# Reviewing minibinder variants against the sarcosine oxidase gamma subunit

The target is the gamma subunit of sarcosine oxidase from Alphaproteobacteria.

Target sequence: MSYDVQIDRLGRVAVFDLKGTADAVGAWVKDILPAFPVRPNTRTEKNGVALCYIGRNHWLLRAARDAEERLEQRLKPTNCPADISIVRVSDTLTFFHVTGPDAADVMAIACPLDLHETVFPPDAVTYSEFFGLKALVTRCEGGFECAVEQSFGDMVADYLARATA

Starting binder sequence: SRREELLKELRETRKELREAVKKLVKELGMESIPMSEIYKAILENVDDPEVKALFKKAQKLHNEFNEERTGIKSN

All structures and binding effects described here are predicted by computation, and none is a laboratory measurement.

## 1. Position 65

With leucine in place of Phe65, the binder is predicted to bind the target far more tightly than the starting design. In the binder's third helix, phenylalanine rests against target Ala108 and Ile109. Leucine keeps the Ile109 contact, while binder Leu7 gains one with target Tyr3. A smaller hydrophobic side chain may let the neighboring helices settle better against the target. This variant becomes the reference, the design on which further substitutions are made and judged.

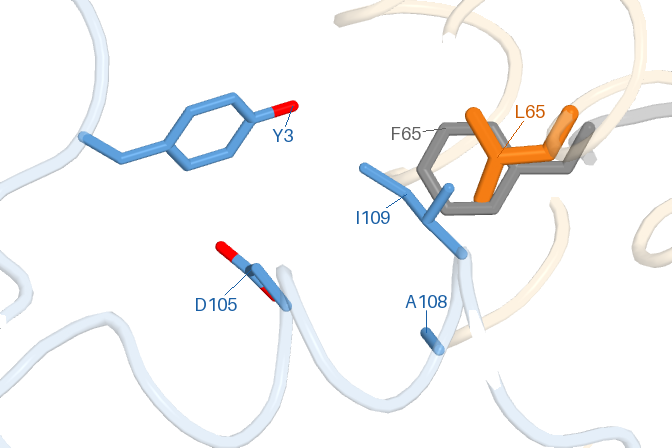
Leucine in place of Phe65 near target Ala108 and Ile109, with the old side chain gray, the new one orange and target residues blue. Throughout, dashed lines are the polar contacts of just the one model drawn; some don't hold up in repeat predictions, and the text doesn't count them.

## 2. Position 70

When it comes to valine in place of Thr70, predicted binding stays about where it was. Both residues lie against target Phe131 and hydrogen-bond through their backbone to target Arg162. Valine adds packing against target Arg162 and Ala163, and binder Ile72 reaches Phe131, but these contacts bring no clear benefit. The reference keeps threonine.

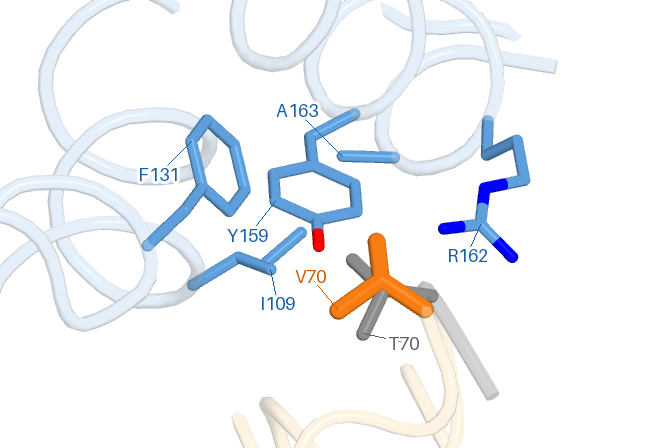
Valine in place of Thr70, with target Phe131, Arg162 and Ala163.

## 3. Positions 14 and 18

Leucine in place of Arg14, together with lysine in place of Arg18, makes predicted binding far weaker. In the reference's first helix, Arg14 hydrogen-bonds to the backbone of target Pro112 and touches Asp114. Arg18 forms a salt bridge with that aspartate and lies along target His116 and Val119.

The variant cannot be placed reliably on the target, so its contacts are unknown. Disruption around Asp114 is a plausible cause, though neither substitution can be blamed alone. Both are dropped.

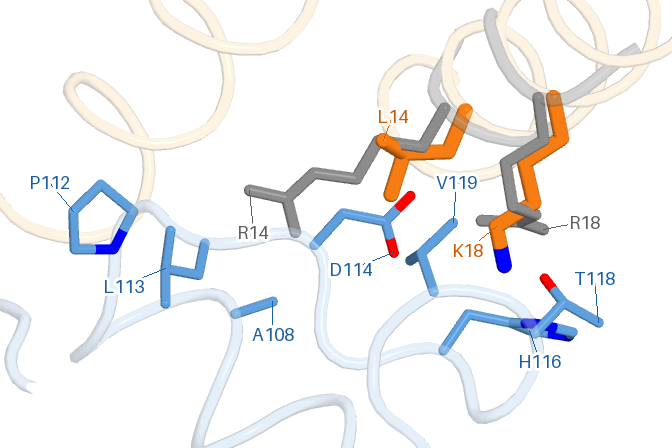
Leucine in place of Arg14 and lysine in place of Arg18, overlaid on the reference pose near target Pro112, Asp114 and His116.

## 4. Position 59

With methionine in place of Gln59, the modelled binder holds the target about as tightly as before. Glutamine, in the third helix, only grazes target Pro112, whereas methionine packs against it. A nonpolar chain suits the proline ring, but this contact seems to add little, and the reference is unchanged.

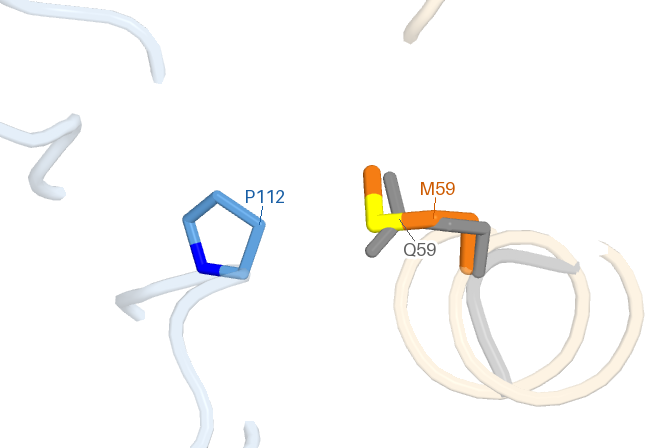
Methionine in place of Gln59, beside target Pro112.

## 5. Positions 66 and 70

For glutamine in place of Asn66 and leucine in place of Thr70, computed binding remains roughly level. Asparagine barely reaches target Ile109 and Phe131, while the longer glutamine hydrogen-bonds to the Ile109 backbone. Leucine preserves threonine's contacts and adds packing against target Arg162. The two substitutions could each be neutral or could offset one another, and this pairing alone cannot say which. The variant is not adopted.

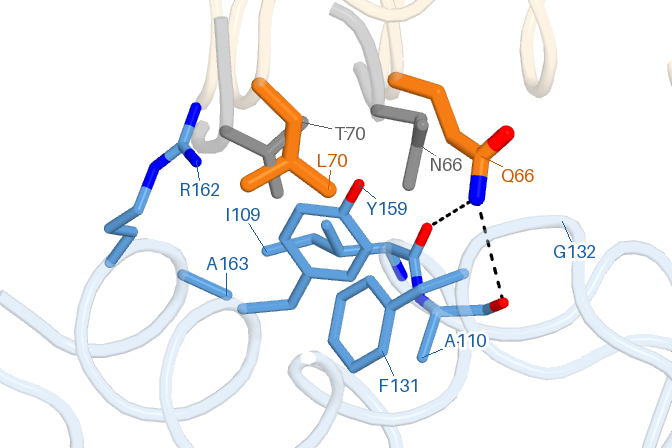
Glutamine in place of Asn66 and leucine in place of Thr70, with target Ile109, Phe131 and Arg162.

## 6. Positions 65 and 69

Tryptophan in place of Leu65, combined with leucine in place of Arg69, weakens predicted binding. Tryptophan touches target Ile109, as Leu65 does, so its bulk gains no new partner. Leu69 packs against target Ile109, Arg162 and Ala163 but lacks arginine's hydrogen bonds to the backbone of target Ala163 and Ala165.

A poor fit for large rings at position 65 would agree with variant 1, although the two effects are not separated here. The reference stands.

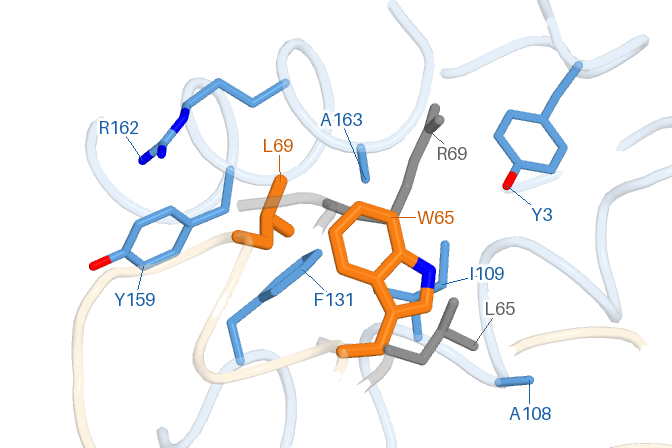
Tryptophan in place of Leu65 and leucine in place of Arg69, with target Ile109, Arg162 and Ala163.

## 7. Positions 10 and 66

With lysine in place of Leu10 and arginine in place of Asn66, the binder is expected to bind less tightly. Both original residues hardly meet the target. Lys10 now hydrogen-bonds to the backbone of target Ala108 and Cys111, and Arg66 forms a salt bridge with target Glu129 while leaning on Phe131.

These added contacts do not explain the loss. One possibility is that stripping water from the charged groups costs more than their new bonds return. Neither substitution is kept.

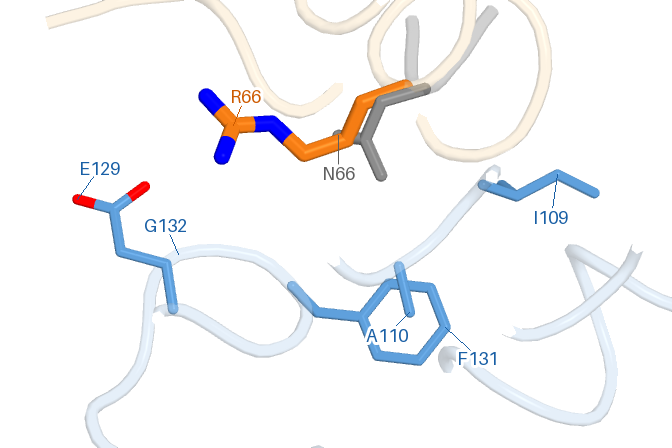
Arginine in place of Asn66, with target Glu129 and Phe131.

## 8. Position 14

When methionine stands in place of Arg14, predicted binding gets far worse. Methionine still touches target Asp114, and binder Arg18 adds packing there, but the hydrogen bond to the target's Pro112 backbone is gone. This single substitution suggests that a nonpolar chain is a poor neighbor for a carboxylate and a backbone carbonyl, both of which favor polar partners. The reference retains arginine.

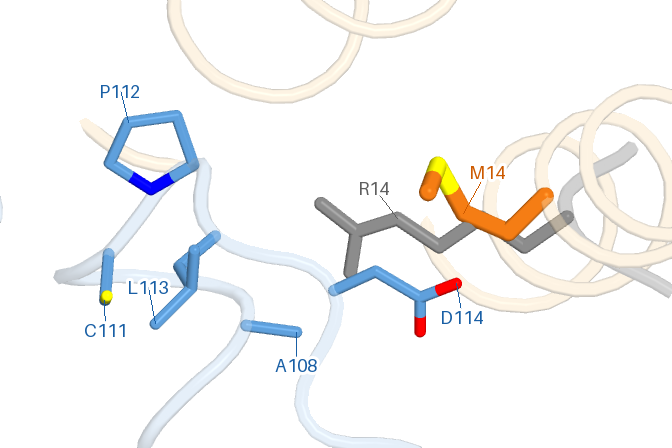
Methionine in place of Arg14, near target Pro112 and Asp114.

## 9. Position 66

Glutamine in place of Asn66, this time alone, makes predicted binding stronger. Its extra methylene appears to carry the amide across a gap that asparagine scarcely spans, giving hydrogen bonds to the backbone of target Ile109 and Ala110. Elsewhere, binder Arg3 bonds to the backbone of target Ala165, and binder Ile72 meets target Phe131.

The comparison with variant 5 suggests that Leu70 cancels glutamine's benefit there. Gln66 joins Leu65 in the new reference.

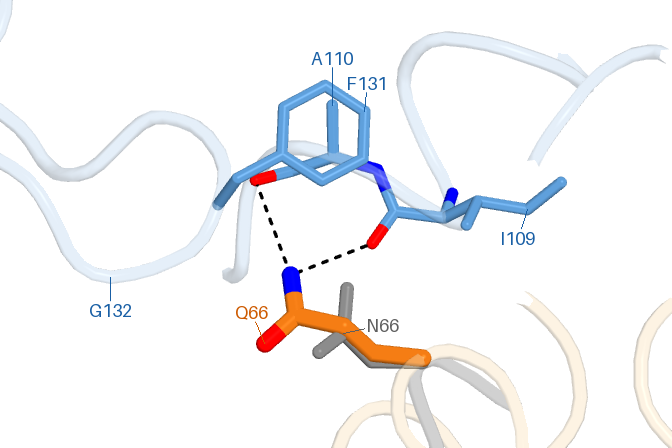
Glutamine in place of Asn66, with target Ile109 and Ala110.

## 10. Position 36

With glutamate in place of Ser36, the binder is predicted to bind about as tightly as the reference. Serine, in the second helix, only brushes target Val119, whereas glutamate hydrogen-bonds to target Thr126. That bond may do little more than replace one with water. The substitution is not carried forward.

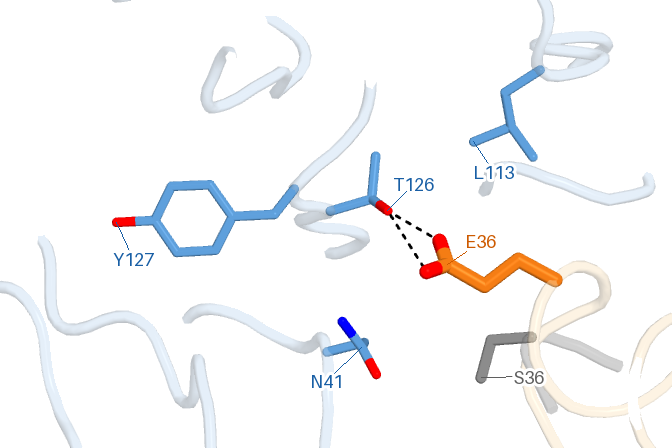
Glutamate in place of Ser36 near target Asn41 and Thr126, with the old binder overlaid on the new pose.

## 11. Positions 14 and 69

As for tyrosine in place of Arg14 with alanine in place of Arg69, modelled binding gets better. Tyrosine preserves the hydrogen bond to the target's Pro112 backbone and the contact with Asp114, and also packs against Leu113. Alanine still touches target Ile109 but gives up arginine's bonds to the backbone of target Arg162 and Ala165. Binder Arg3 shifts its bond from target Ala165 to Ala163, while binder Tyr39 and Thr70 gain packing against target Asp114 and Ala163, respectively.

Position 14 can evidently do without a charge, perhaps because tyrosine still offers a polar tip. The credit belongs to the pair, and both enter the reference.

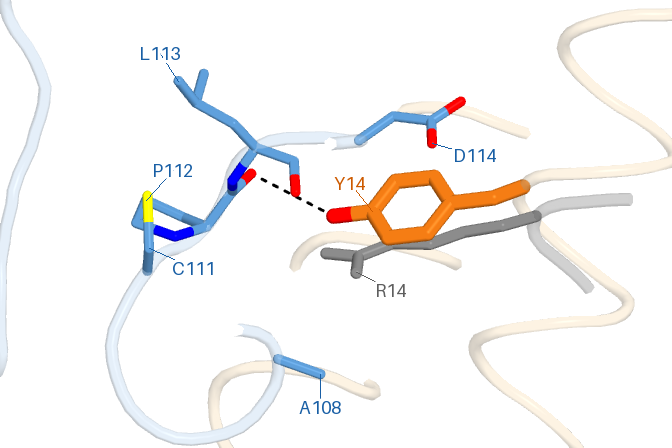
Tyrosine in place of Arg14, with target Pro112, Leu113 and Asp114.

## 12. Position 7

Isoleucine in place of Leu7 makes little difference to predicted binding. Either isomer rests against target Asp105 from the first helix, although binder Arg3 loses its contact with target Met1 in the variant. The site seems to tolerate the change in branching, and leucine stays.

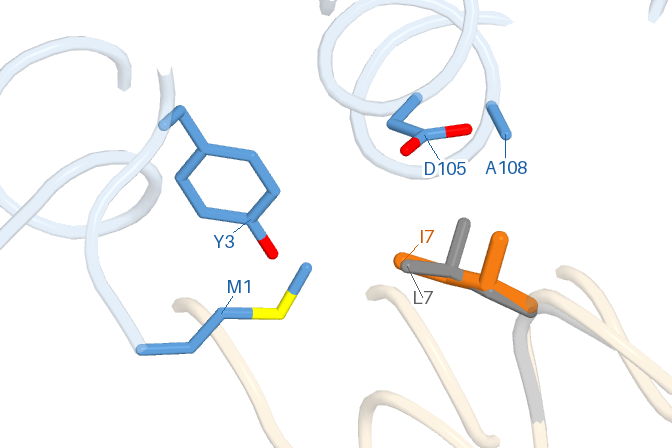
Isoleucine in place of Leu7, near target Met1, Tyr3 and Asp105.

## 13. Position 65

With lysine in place of Leu65, the binder is computed to bind less tightly. Leucine contacts both target Ala108 and Ile109 in the current reference, while lysine keeps only Ile109. Binder Arg3 also loses touch with target Met1. A charged, flexible chain probably covers the small hydrophobic patch less well than leucine, which is retained.

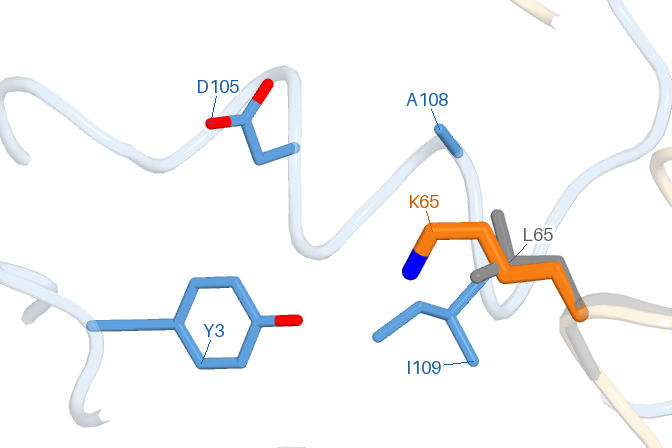
Lysine in place of Leu65, with target Ala108 and Ile109.

## 14. Position 70

When it comes to aspartate in place of Thr70, predicted binding gets worse. Threonine packs against target Phe131 and Ala163 and makes a backbone hydrogen bond to Arg162, whereas aspartate holds no lasting contact. Binder Ala69 also loses target Ile109, and binder Ile72 loses Phe131.

A carboxylate seems to unsettle this largely nonpolar region, despite the target arginine nearby. New contacts from binder Arg3, Met35 and Ser36 do not compensate, and the variant is set aside.

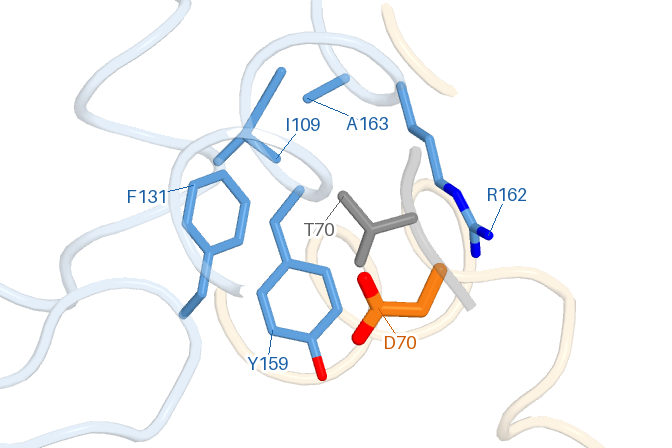
Aspartate in place of Thr70, with target Phe131, Arg162 and Ala163.

## 15. Position 62

Phenylalanine in place of His62 makes computed binding far weaker. From the third helix, histidine hydrogen-bonds to the backbone of target Ala108 and nestles against Cys111 and Pro112. No dependable bound arrangement emerges for the variant. Phenylalanine is larger and has no ring nitrogen to supply that bond, so either crowding or lost polarity could be responsible. His62 remains.

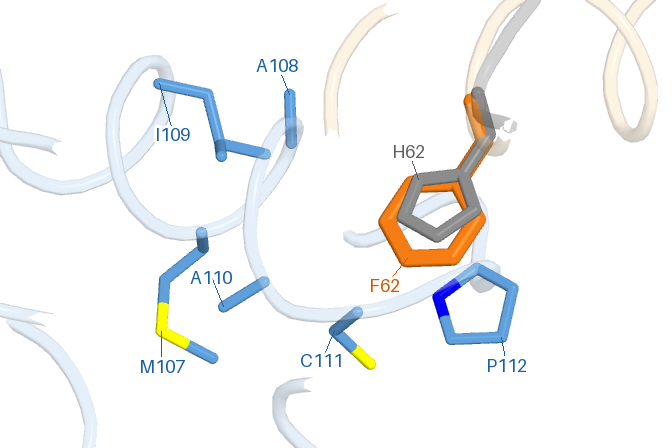
Phenylalanine in place of His62, overlaid on the reference pose near target Ala108, Cys111 and Pro112.

## 16. Positions 3 and 72

With tyrosine in place of Arg3 and alanine in place of Ile72, the binder is predicted to bind far less tightly. The new tyrosine keeps a hydrogen bond to the target's own Tyr3 and packs against it and Ile109, but lacks arginine's contacts with target Met1 and Ala163. In the loop after the third helix, alanine loses isoleucine's hold on target Phe131 and Tyr159.

Uncovering those rings is a plausible cost, though position 3 may contribute too. Neither substitution is adopted.

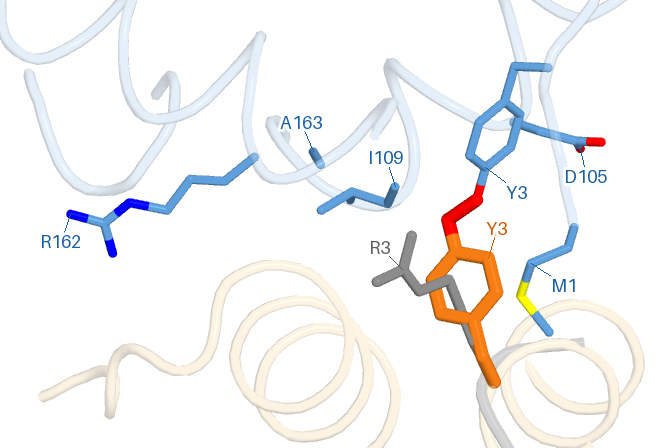
Tyrosine in place of binder Arg3, with target Met1, Tyr3, Ile109 and Ala163.

## 17. Position 4

For alanine in place of Glu4, expected binding stays much the same. Glutamate, early in the first helix, lies against target Met1, which alanine scarcely reaches. That contact appears to contribute little. The reference keeps glutamate.

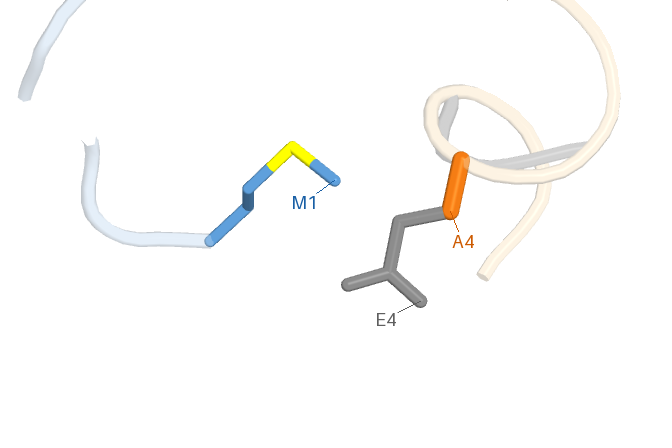
Alanine in place of Glu4, beside target Met1.

## 18. Positions 14 and 70

Lysine in place of Tyr14, together with valine in place of Thr70, strengthens predicted binding. Lysine keeps only the contact with target Asp114, giving up Pro112 and Leu113, and binder Tyr39 loses its contacts with Asp114. Valine retains threonine's interactions and adds packing against target Tyr159 and Arg162. Binder Ser36 and Glu37 also gain contacts with target Val119 and Arg39, respectively.

A positive charge near Asp114 and fuller nonpolar packing at position 70 may both help. Valine alone is about neutral in variant 2, but on a different reference, so neither substitution can claim the gain. Both are kept.

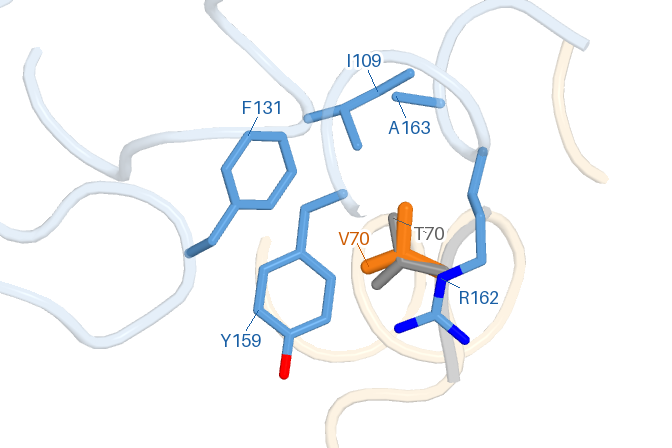
Valine in place of Thr70, with target Phe131, Tyr159, Arg162 and Ala163.

## What the predictions favor

Variant 18 is the best design overall, with predicted binding far stronger than the start and a confidently modelled interface. It differs from the start by Lys14, Leu65, Gln66, Ala69 and Val70.

Final binder sequence: SRREELLKELRETKKELREAVKKLVKELGMESIPMSEIYKAILENVDDPEVKALFKKAQKLHNELQEEAVGIKSN

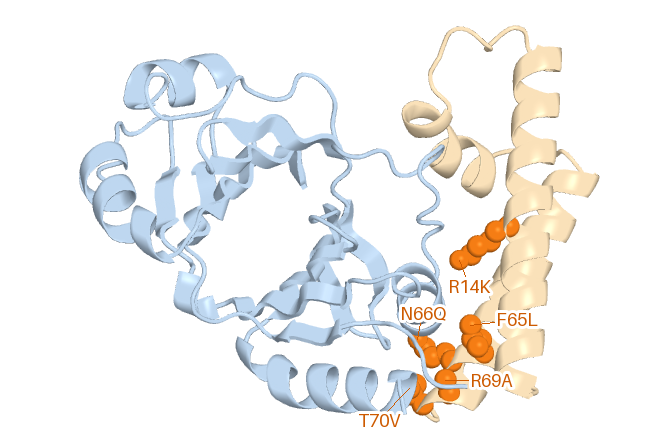
The final complex, with the target pale blue, the binder pale orange and side chains that differ from the start as orange spheres.

Along the target stretch from Ala108 to Pro112, the predictions favor histidine at binder position 62 and glutamine at 66, both hydrogen-bonding to backbone, with leucine at 65 against Ile109. Alanine suffices at 69 in the combinations tried. Beside target Phe131 and Tyr159, they favor compact, uncharged, branched side chains: valine or threonine at 70 and, on evidence from a paired substitution, isoleucine at 72.

Around target Asp114, the favored designs carry a long side chain with a polar or positive tip at position 14, supported by a salt bridge from binder Arg18. The final design also pairs binder Arg11 with target Asp105 and binder Glu37 with target Arg39, though none of these bridges is tested in isolation. The substitutions tried at positions 4, 7, 36 and 59 matter little.

The predictions argue against a purely nonpolar residue at 14, phenylalanine at 62, large rings or lysine at 65, and aspartate at 70. Less directly, they caution against leucine at 70, shortening Ile72, and adding positive charges at 10 and 66 together, even though those charges make new contacts.